# Changing an antibody against acylphosphatase, mutant by mutant

The target was an acylphosphatase from Phlebobranchia: MGSIKKLNFEVCGKVQGVFFRKHTKKTCDKHGVAGWVLNTKGGTVQGFLEGSQQSVSKVKNWLKSVGSPKSRIDKCTFYNECTVDTKSLTQFSIITEKTEVERRTFKT

The starting antibody Fv, with heavy and light chains each numbered sequentially: VH: EVQLQQSGAEVVRSGASVKLSCTASGFTLTDFIMHWVKQRPEKGLEWIGWIDEDGSTNYVPKFQGKATMTADTSSNTAYLQLSSLTSEDTAVYYCNAVEEPDIIGFAYWGQGTLVTVSA VL: DIVMTQSQKFMSTSVGDRVSITCKASQNIRKYLAWYQQKPGQSPKLMIYSASSRYTGVPDRFTGSGSGTDFTLTISNMQSEDLADYFCQQDYDINETFGAGTKLELK

Predicted structure:
Amino acid sequence: MGSIKKLNFEVCGKVQGVFFRKHTKKTCDKHGVAGWVLNTKGGTVQGFLEGSQQSVSKVKNWLKSVGSPKSRIDKCTFYNECTVDTKSLTQFSIITEKTEVERRTFKT
Amino acid sequence: EVQLQQSGAEVVRSGASVKLSCTASGFTLTDFIMHWVKQRPEKGLEWIGWIDEDGSTNYVPKFQGKATMTADTSSNTAYLQLSSLTSEDTAVYYCNAVEEPDIIGFAYWGQGTLVTVSA
Amino acid sequence: DIVMTQSQKFMSTSVGDRVSITCKASQNIRKYLAWYQQKPGQSPKLMIYSASSRYTGVPDRFTGSGSGTDFTLTISNMQSEDLADYFCQQDYDINETFGAGTKLELK
């Protein structure tokens, strides 16, 4: 019961043009983590995770230390981290840079 | 078999624009990131940038404003548009596809398109 | 940008020779280095990736080595079909760059 972890993340490095978002989705789907991921205009990858504490922890480790095969992770930051009783999302989505950047990360 | 077929040679006037195409067969563009590379004799290979499977782009600074990459997944075709052409744009332009994952480097190259800019 | 330097523009060689082509990166690129072969009128062909991994179909006589800043492509028992231009390329930085190339020629 009860422990849904939520957080935002940002990954810096060579993380665009290396299938990073596709591998993030694959990892999240594997662990049952909902959320979203996008490429920023600044060359980073940002996103949101929502899931059990155990599952979110596994995805956090992947984002920090593994990434996609061609990626180079220089820095990974987690923020807005909290625990809630209810999930708001049911799936993990890749969002195109042009449609969703303004709505997501900086308004929660 | 994976193949990249590029459009034919172009002779264009200085100041004009040209749009080159690169059509994939044997795979879908959603499985690849497309890169473009310029080659001039005695000048070597210059990387222009990439367009990813979702249509996001990255360009090296010298090609910002010069090059525009687009893709049409319905026709399995990537495009490179070059604007405000000068003699410095005379070159062979290659498309290349980068396959997920495991391979670092450009394994799939188109045959190249020669662009010749005339005065 | 990371500058990739191939100091030897031309190399004269003979069939059967062992040939070593060098490539130096202006900063540490770990193993994010590829080698390409290009023959006249043809597109570049990937030979080596990740500094030392042979791409599919590349003969055993091609060996890549090195890491960091200094890399080498070695052709043992050089064959006539190996006469070509050879380029290195770094894939470490966001802006990818190529060496200027080394052309192998017959003596």

All structures and binding effects here were predicted by computer, not measured.

## Contacts along the target's Pro69–Arg72 stretch

The first mutant, light Y32W, likely tied with the starting design on predicted binding. In CDR-L1, tyrosine had hydrogen-bonded to the backbone of target Ser71 and packed against Arg72. The larger tryptophan rested on target Pro69 and Lys70 instead, apparently an even trade.

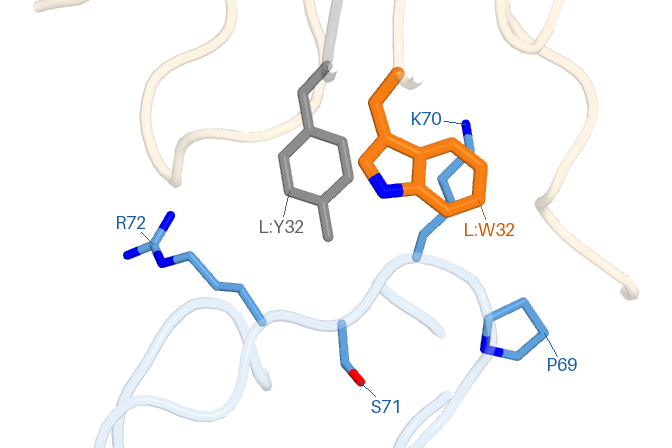
Light Y32W beside target Pro69, Lys70, Ser71 and Arg72, with the old side chain gray, the new one orange and the target's residues blue. Each close-up shows one of several predicted models, with close polar atoms joined by dashes; the text goes by what most predictions agree on, which may be fewer bonds.

In the heavy I103V mutant, the modelled hold on the target was about the same. Both isoleucine and valine only grazed target Lys70 from CDR-H3, so trimming a methyl group probably removed little of use.

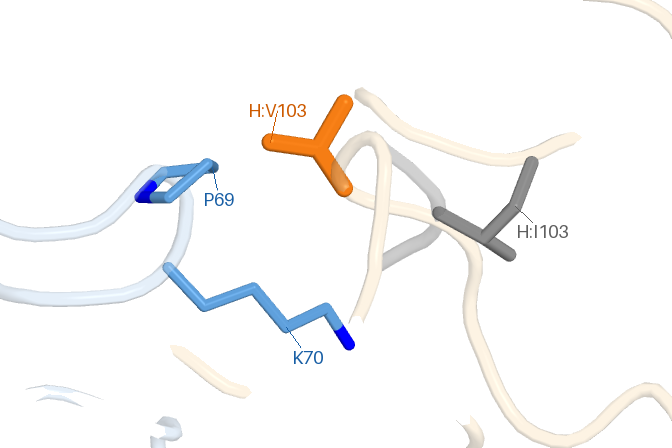
Heavy I103V near target Pro69 and Lys70.

Light Y92W was predicted to be roughly neutral for binding. Either ring at this CDR-L3 position packed against target Arg72, and the backbone hydrogen bond to that residue survived. A flat aromatic face suits arginine, and the larger one seemed to add nothing.

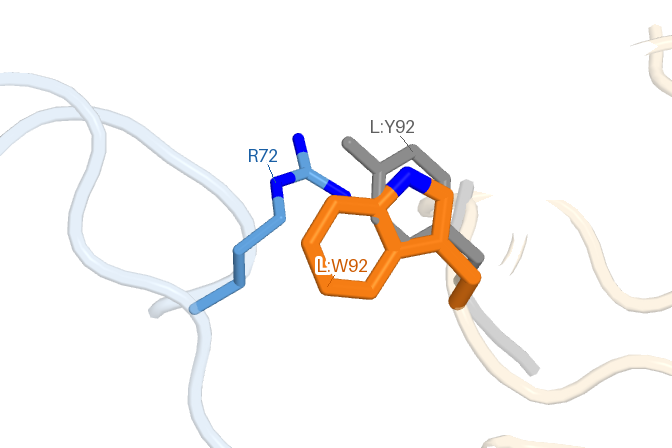
Light Y92W with target Arg72.

The heavy P101I mutant was essentially unchanged in computed binding. Proline had packed against target Pro69, which isoleucine merely brushed. Elsewhere, light Arg30 settled against target Arg72 and light Tyr32 lost its bond to target Ser71. The starting design remained the current lead.

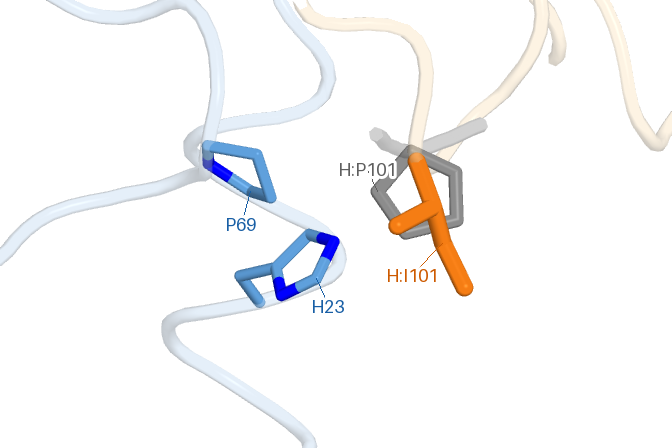
Heavy P101I near target His23 and Pro69.

## CDR-H2 and the target's Arg21

Together, heavy D52F, heavy D102G and light D91L were predicted to destabilize the complex. Heavy Asp52 had formed a salt bridge with target Arg21, whereas phenylalanine could only pack against it. Heavy Gly102 gained a backbone hydrogen bond to target Lys70 in place of a faint touch on Pro69, and light Leu91 kept the backbone bond to target Lys14. Heavy Glu100 also lost its salt bridge to target Lys22. Lost charge pairing was a plausible cause, though no single change could be blamed.

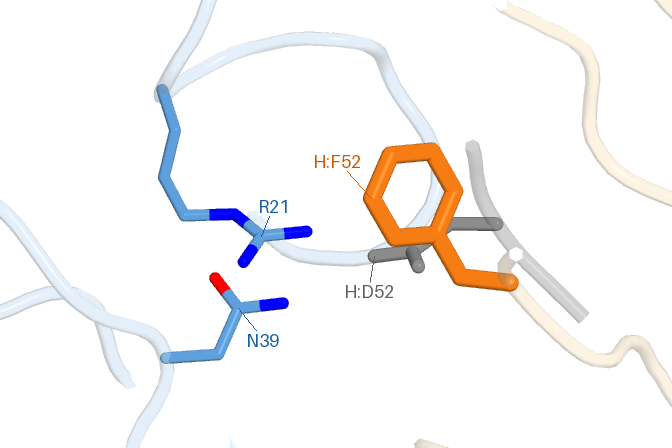
Heavy D52F with target Arg21 and Asn39.

Predicted binding after heavy S56D was stronger. Serine had hardly reached target Arg21 and Asn39. Aspartate formed a salt bridge with Arg21, packed against target Arg21, Thr96 and Glu97, and hydrogen-bonded to the backbone of Glu97. Heavy Thr57 gained a backbone bond to Glu97 too. These gains apparently outweighed having like charges close together, and the mutant became the current lead.

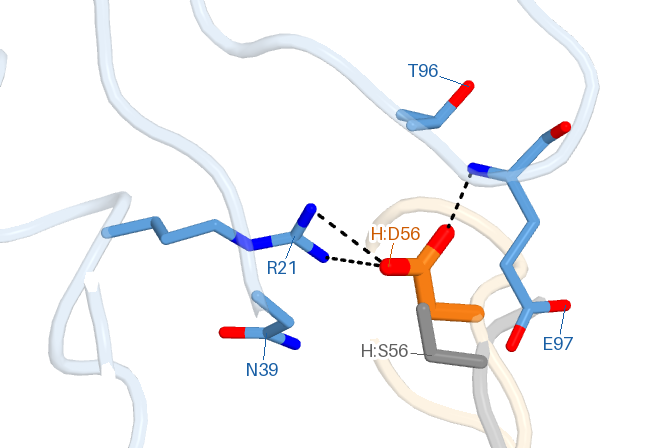
Heavy S56D among target Arg21, Asn39, Thr96 and Glu97.

Against the current lead, heavy D52E likely lost on predicted binding. Glutamate kept the salt bridge to target Arg21 and added hydrogen bonds to Asn39 and the Gly17 backbone. However, heavy Asp56 stopped packing against target Glu97, and heavy Thr57 lost its bond there. The extra carbon may have nudged the loop out of place.

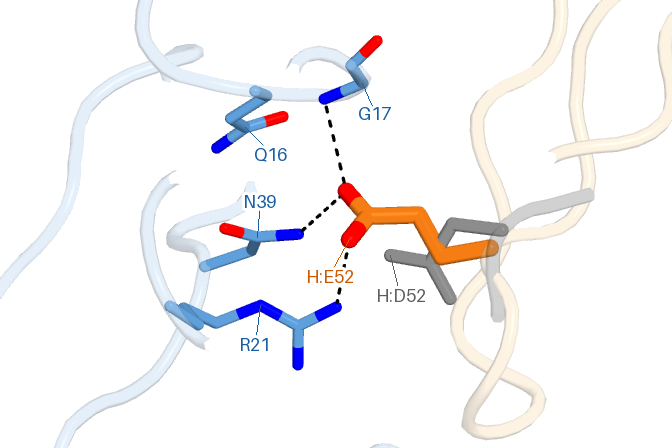
Heavy D52E among target Gln16, Gly17, Arg21 and Asn39.

## CDR-H3 beside the target's Lys70

In the heavy I104G mutant, the computed grip on the target was stronger, and the change was carried forward. Isoleucine and glycine both lay at the fringe of target Lys70. The contacts did not explain the gain: salt bridges from heavy Glu100 to target Lys26 and from light Asp91 to target Lys14 actually disappeared. Glycine may have let the loop sit more comfortably.

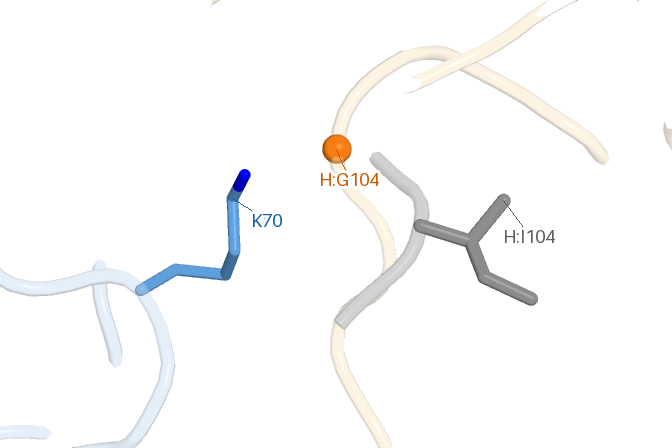
Heavy I104G near target Lys70.

## The Arg21–Ile94–Thr96 patch and the Lys14 side

Applied to the current lead, heavy D54Y was predicted to favor binding, and it was kept. Aspartate had offered a salt bridge to target Arg21, while tyrosine packed across target Arg21, Ile94 and Thr96. With heavy Asp52 and Asp56 already pairing with that arginine, a broad ring was probably worth more than another acid.

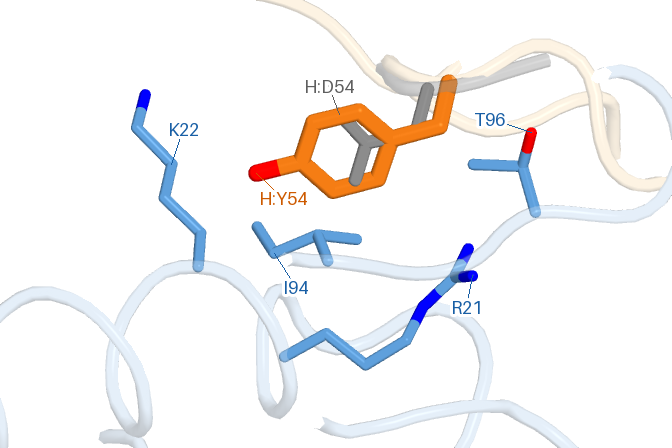
Heavy D54Y beside target Arg21, Lys22, Ile94 and Thr96.

Light E96D left modelled binding about where it had been. Both acids formed a salt bridge from CDR-L3 to target Lys14, whose flexible side chain could presumably meet either length.

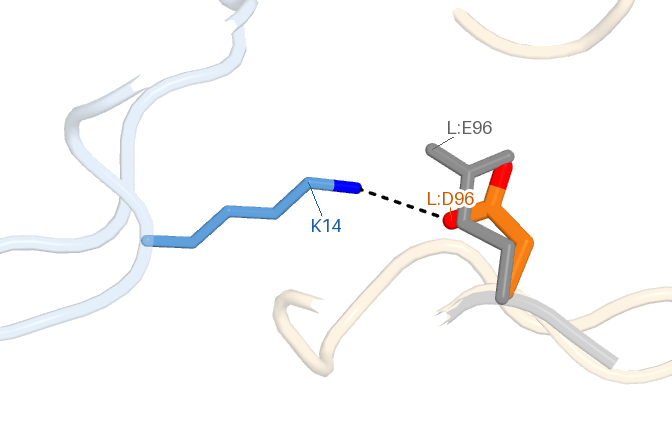
Light E96D with target Lys14.

Heavy Y54M was computed to make the complex less stable. Methionine touched the same target residues as tyrosine, Arg21, Ile94 and Thr96, so the partners alone did not explain the drop. A rigid, flat ring probably fitted this patch better than a flexible chain.

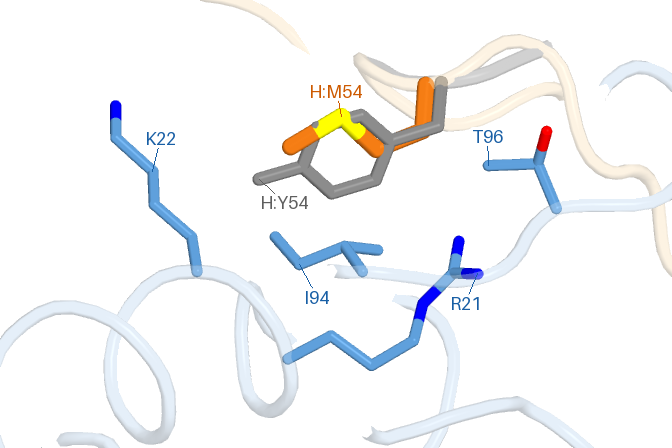
Heavy Y54M beside target Arg21, Lys22, Ile94 and Thr96.

Expected binding after light N95D was much the same. Neither asparagine nor aspartate made lasting contact with the target, so the added charge had no evident partner.

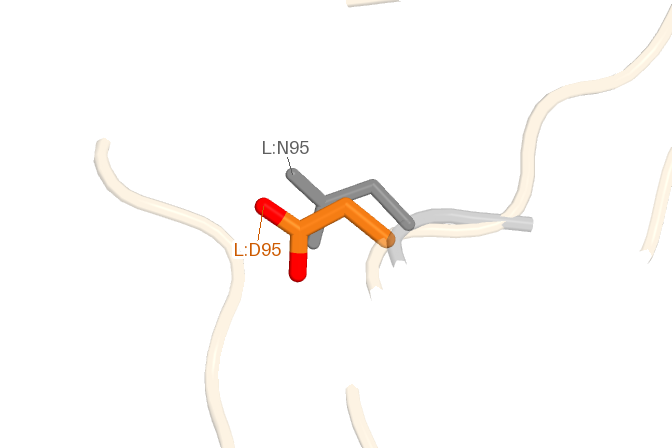
Light N95D, with no target residue near enough to be drawn.

The mutant combining heavy Y54D, V98Y and D102G likely bound less well than the current lead, according to the prediction. Heavy Asp54 restored the salt bridge to target Arg21 but gave up tyrosine's packing. Heavy Tyr98 leaned on target Lys70, where valine had only skimmed Phe19, and heavy Gly102 surrendered aspartate's packing on target Phe19 and Lys70. Undoing D54Y probably contributed, but the effects of the other changes could not be separated.

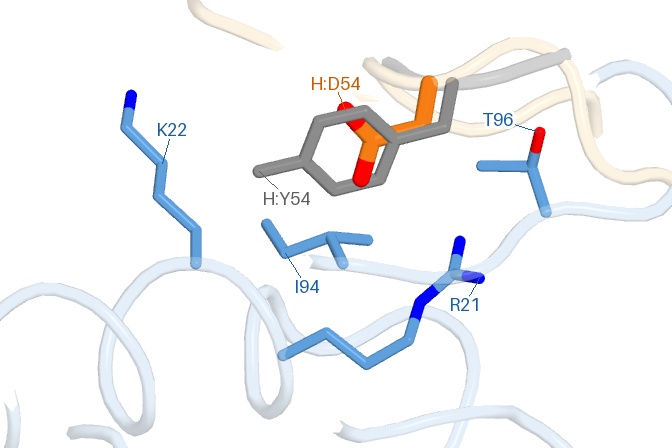
Heavy Y54D beside target Arg21, Lys22, Ile94 and Thr96.

## CDR-L3 and neighboring loops

In the light D93R mutant, the predicted hold was weaker. Aspartate had made a backbone hydrogen bond to target Lys14, whereas arginine only brushed target Lys14 and Arg72. Placing a positive charge near those basic residues was probably unfavorable.

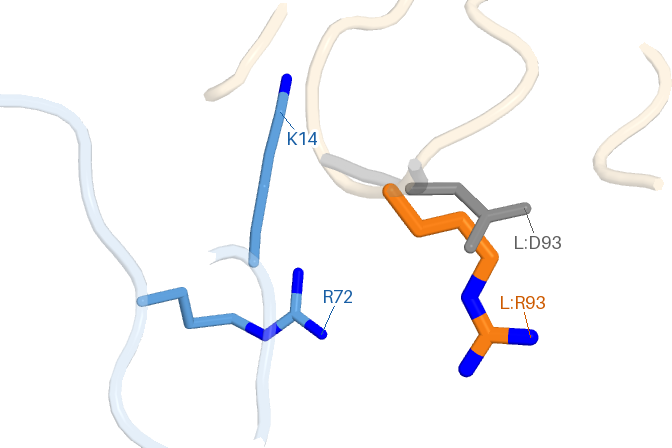
Light D93R near target Lys14 and Arg72.

Heavy P101T, light D93S and light I94R together favored binding in the model and became the current lead. Heavy Pro101 had by then no lasting target contact, while threonine made a backbone hydrogen bond to target Lys70, as did heavy Ile103. Light Ser93 gave up the backbone bond to target Lys14, so that bond was apparently dispensable here. Light Arg94 packed against target Gly43, where isoleucine had only grazed Gly13 and Lys14. The credit belonged to the set as a whole.

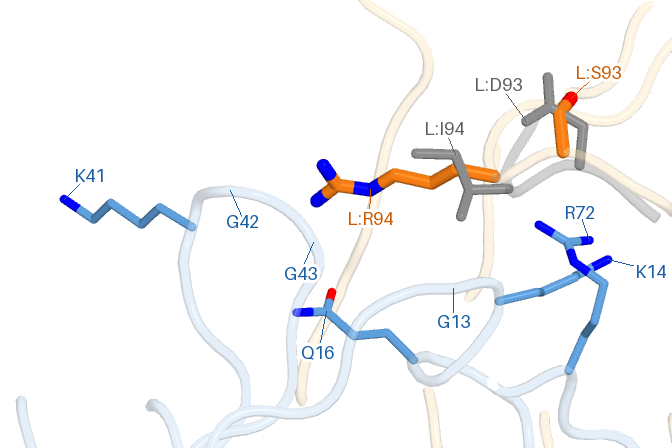
Light I94R and D93S among target Gly13, Lys14, Gln16, Lys41, Gly42, Gly43 and Arg72.

## Acids facing the target's Arg21 and Lys14

The heavy D52G mutant was impaired in predicted binding. Glycine lost the salt bridge to target Arg21 and made no steady contact of its own. Heavy Asp56 also let go of target Thr96 and the Glu97 backbone. Taken with the glutamate and phenylalanine mutants, this suggested that both the charge and the length of heavy Asp52 helped position CDR-H2.

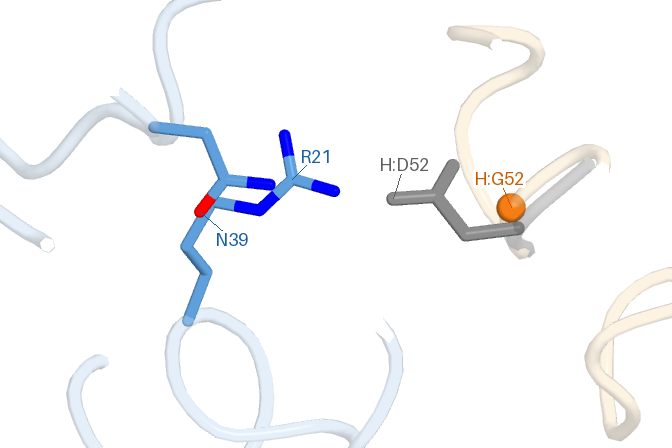
Heavy D52G near target Arg21 and Asn39.

Light D91E left the modelled complex about as stable as before. Glutamate kept the backbone bond to target Lys14 and reached a new salt bridge with target Lys70. Heavy Thr101 and Ile103 lost their backbone bonds to that same lysine, which perhaps cancelled the gain. The change was not kept.

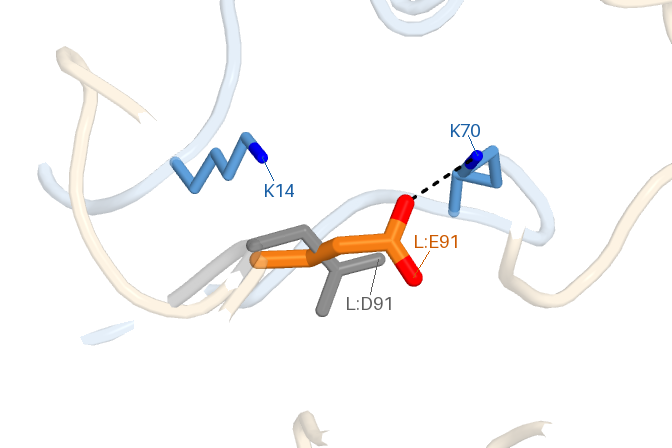
Light D91E with target Lys14 and Lys70.

## The whole interface

The best design carried heavy D54Y, S56D, P101T and I104G with light D93S and I94R. It was predicted to bind far better than the starting design, with a confidently modelled interface.

Its sequence was: VH: EVQLQQSGAEVVRSGASVKLSCTASGFTLTDFIMHWVKQRPEKGLEWIGWIDEYGDTNYVPKFQGKATMTADTSSNTAYLQLSSLTSEDTAVYYCNAVEETDIGGFAYWGQGTLVTVSA VL: DIVMTQSQKFMSTSVGDRVSITCKASQNIRKYLAWYQQKPGQSPKLMIYSASSRYTGVPDRFTGSGSGTDFTLTISNMQSEDLADYFCQQDYSRNETFGAGTKLELK

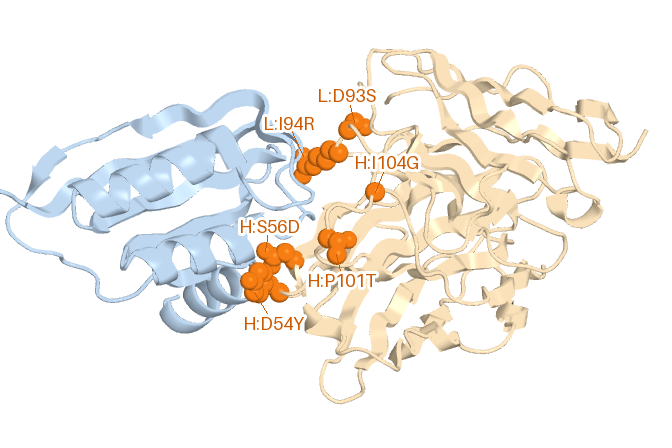
The final complex, with the target pale blue, the binder pale orange and side chains that differ from the start as orange spheres.

The predictions favored surrounding target Arg21 with short acids at heavy 52 and 56, plus tyrosine at heavy 54 reaching across to target Ile94 and Thr96. Heavy Ile33, Trp50 and Glu53 covered the target's Gln16–Phe19 loop, and heavy Glu100 paired with target Lys22 and Lys26, although these positions were never varied.

Along target Pro69–Arg72, the favored design had backbone hydrogen bonds from heavy 101 and 103, glycine at heavy 104, and aromatic rings at light 32 and 92. An acid of either length at light 96 suited target Lys14, while light Arg94 lay against target Gly43.

The predictions argued against lengthening or removing the acid at heavy 52, swapping the heavy 54 ring for methionine or aspartate, and placing arginine at light 93. They also gave little reason to pursue a new contact that displaced existing ones.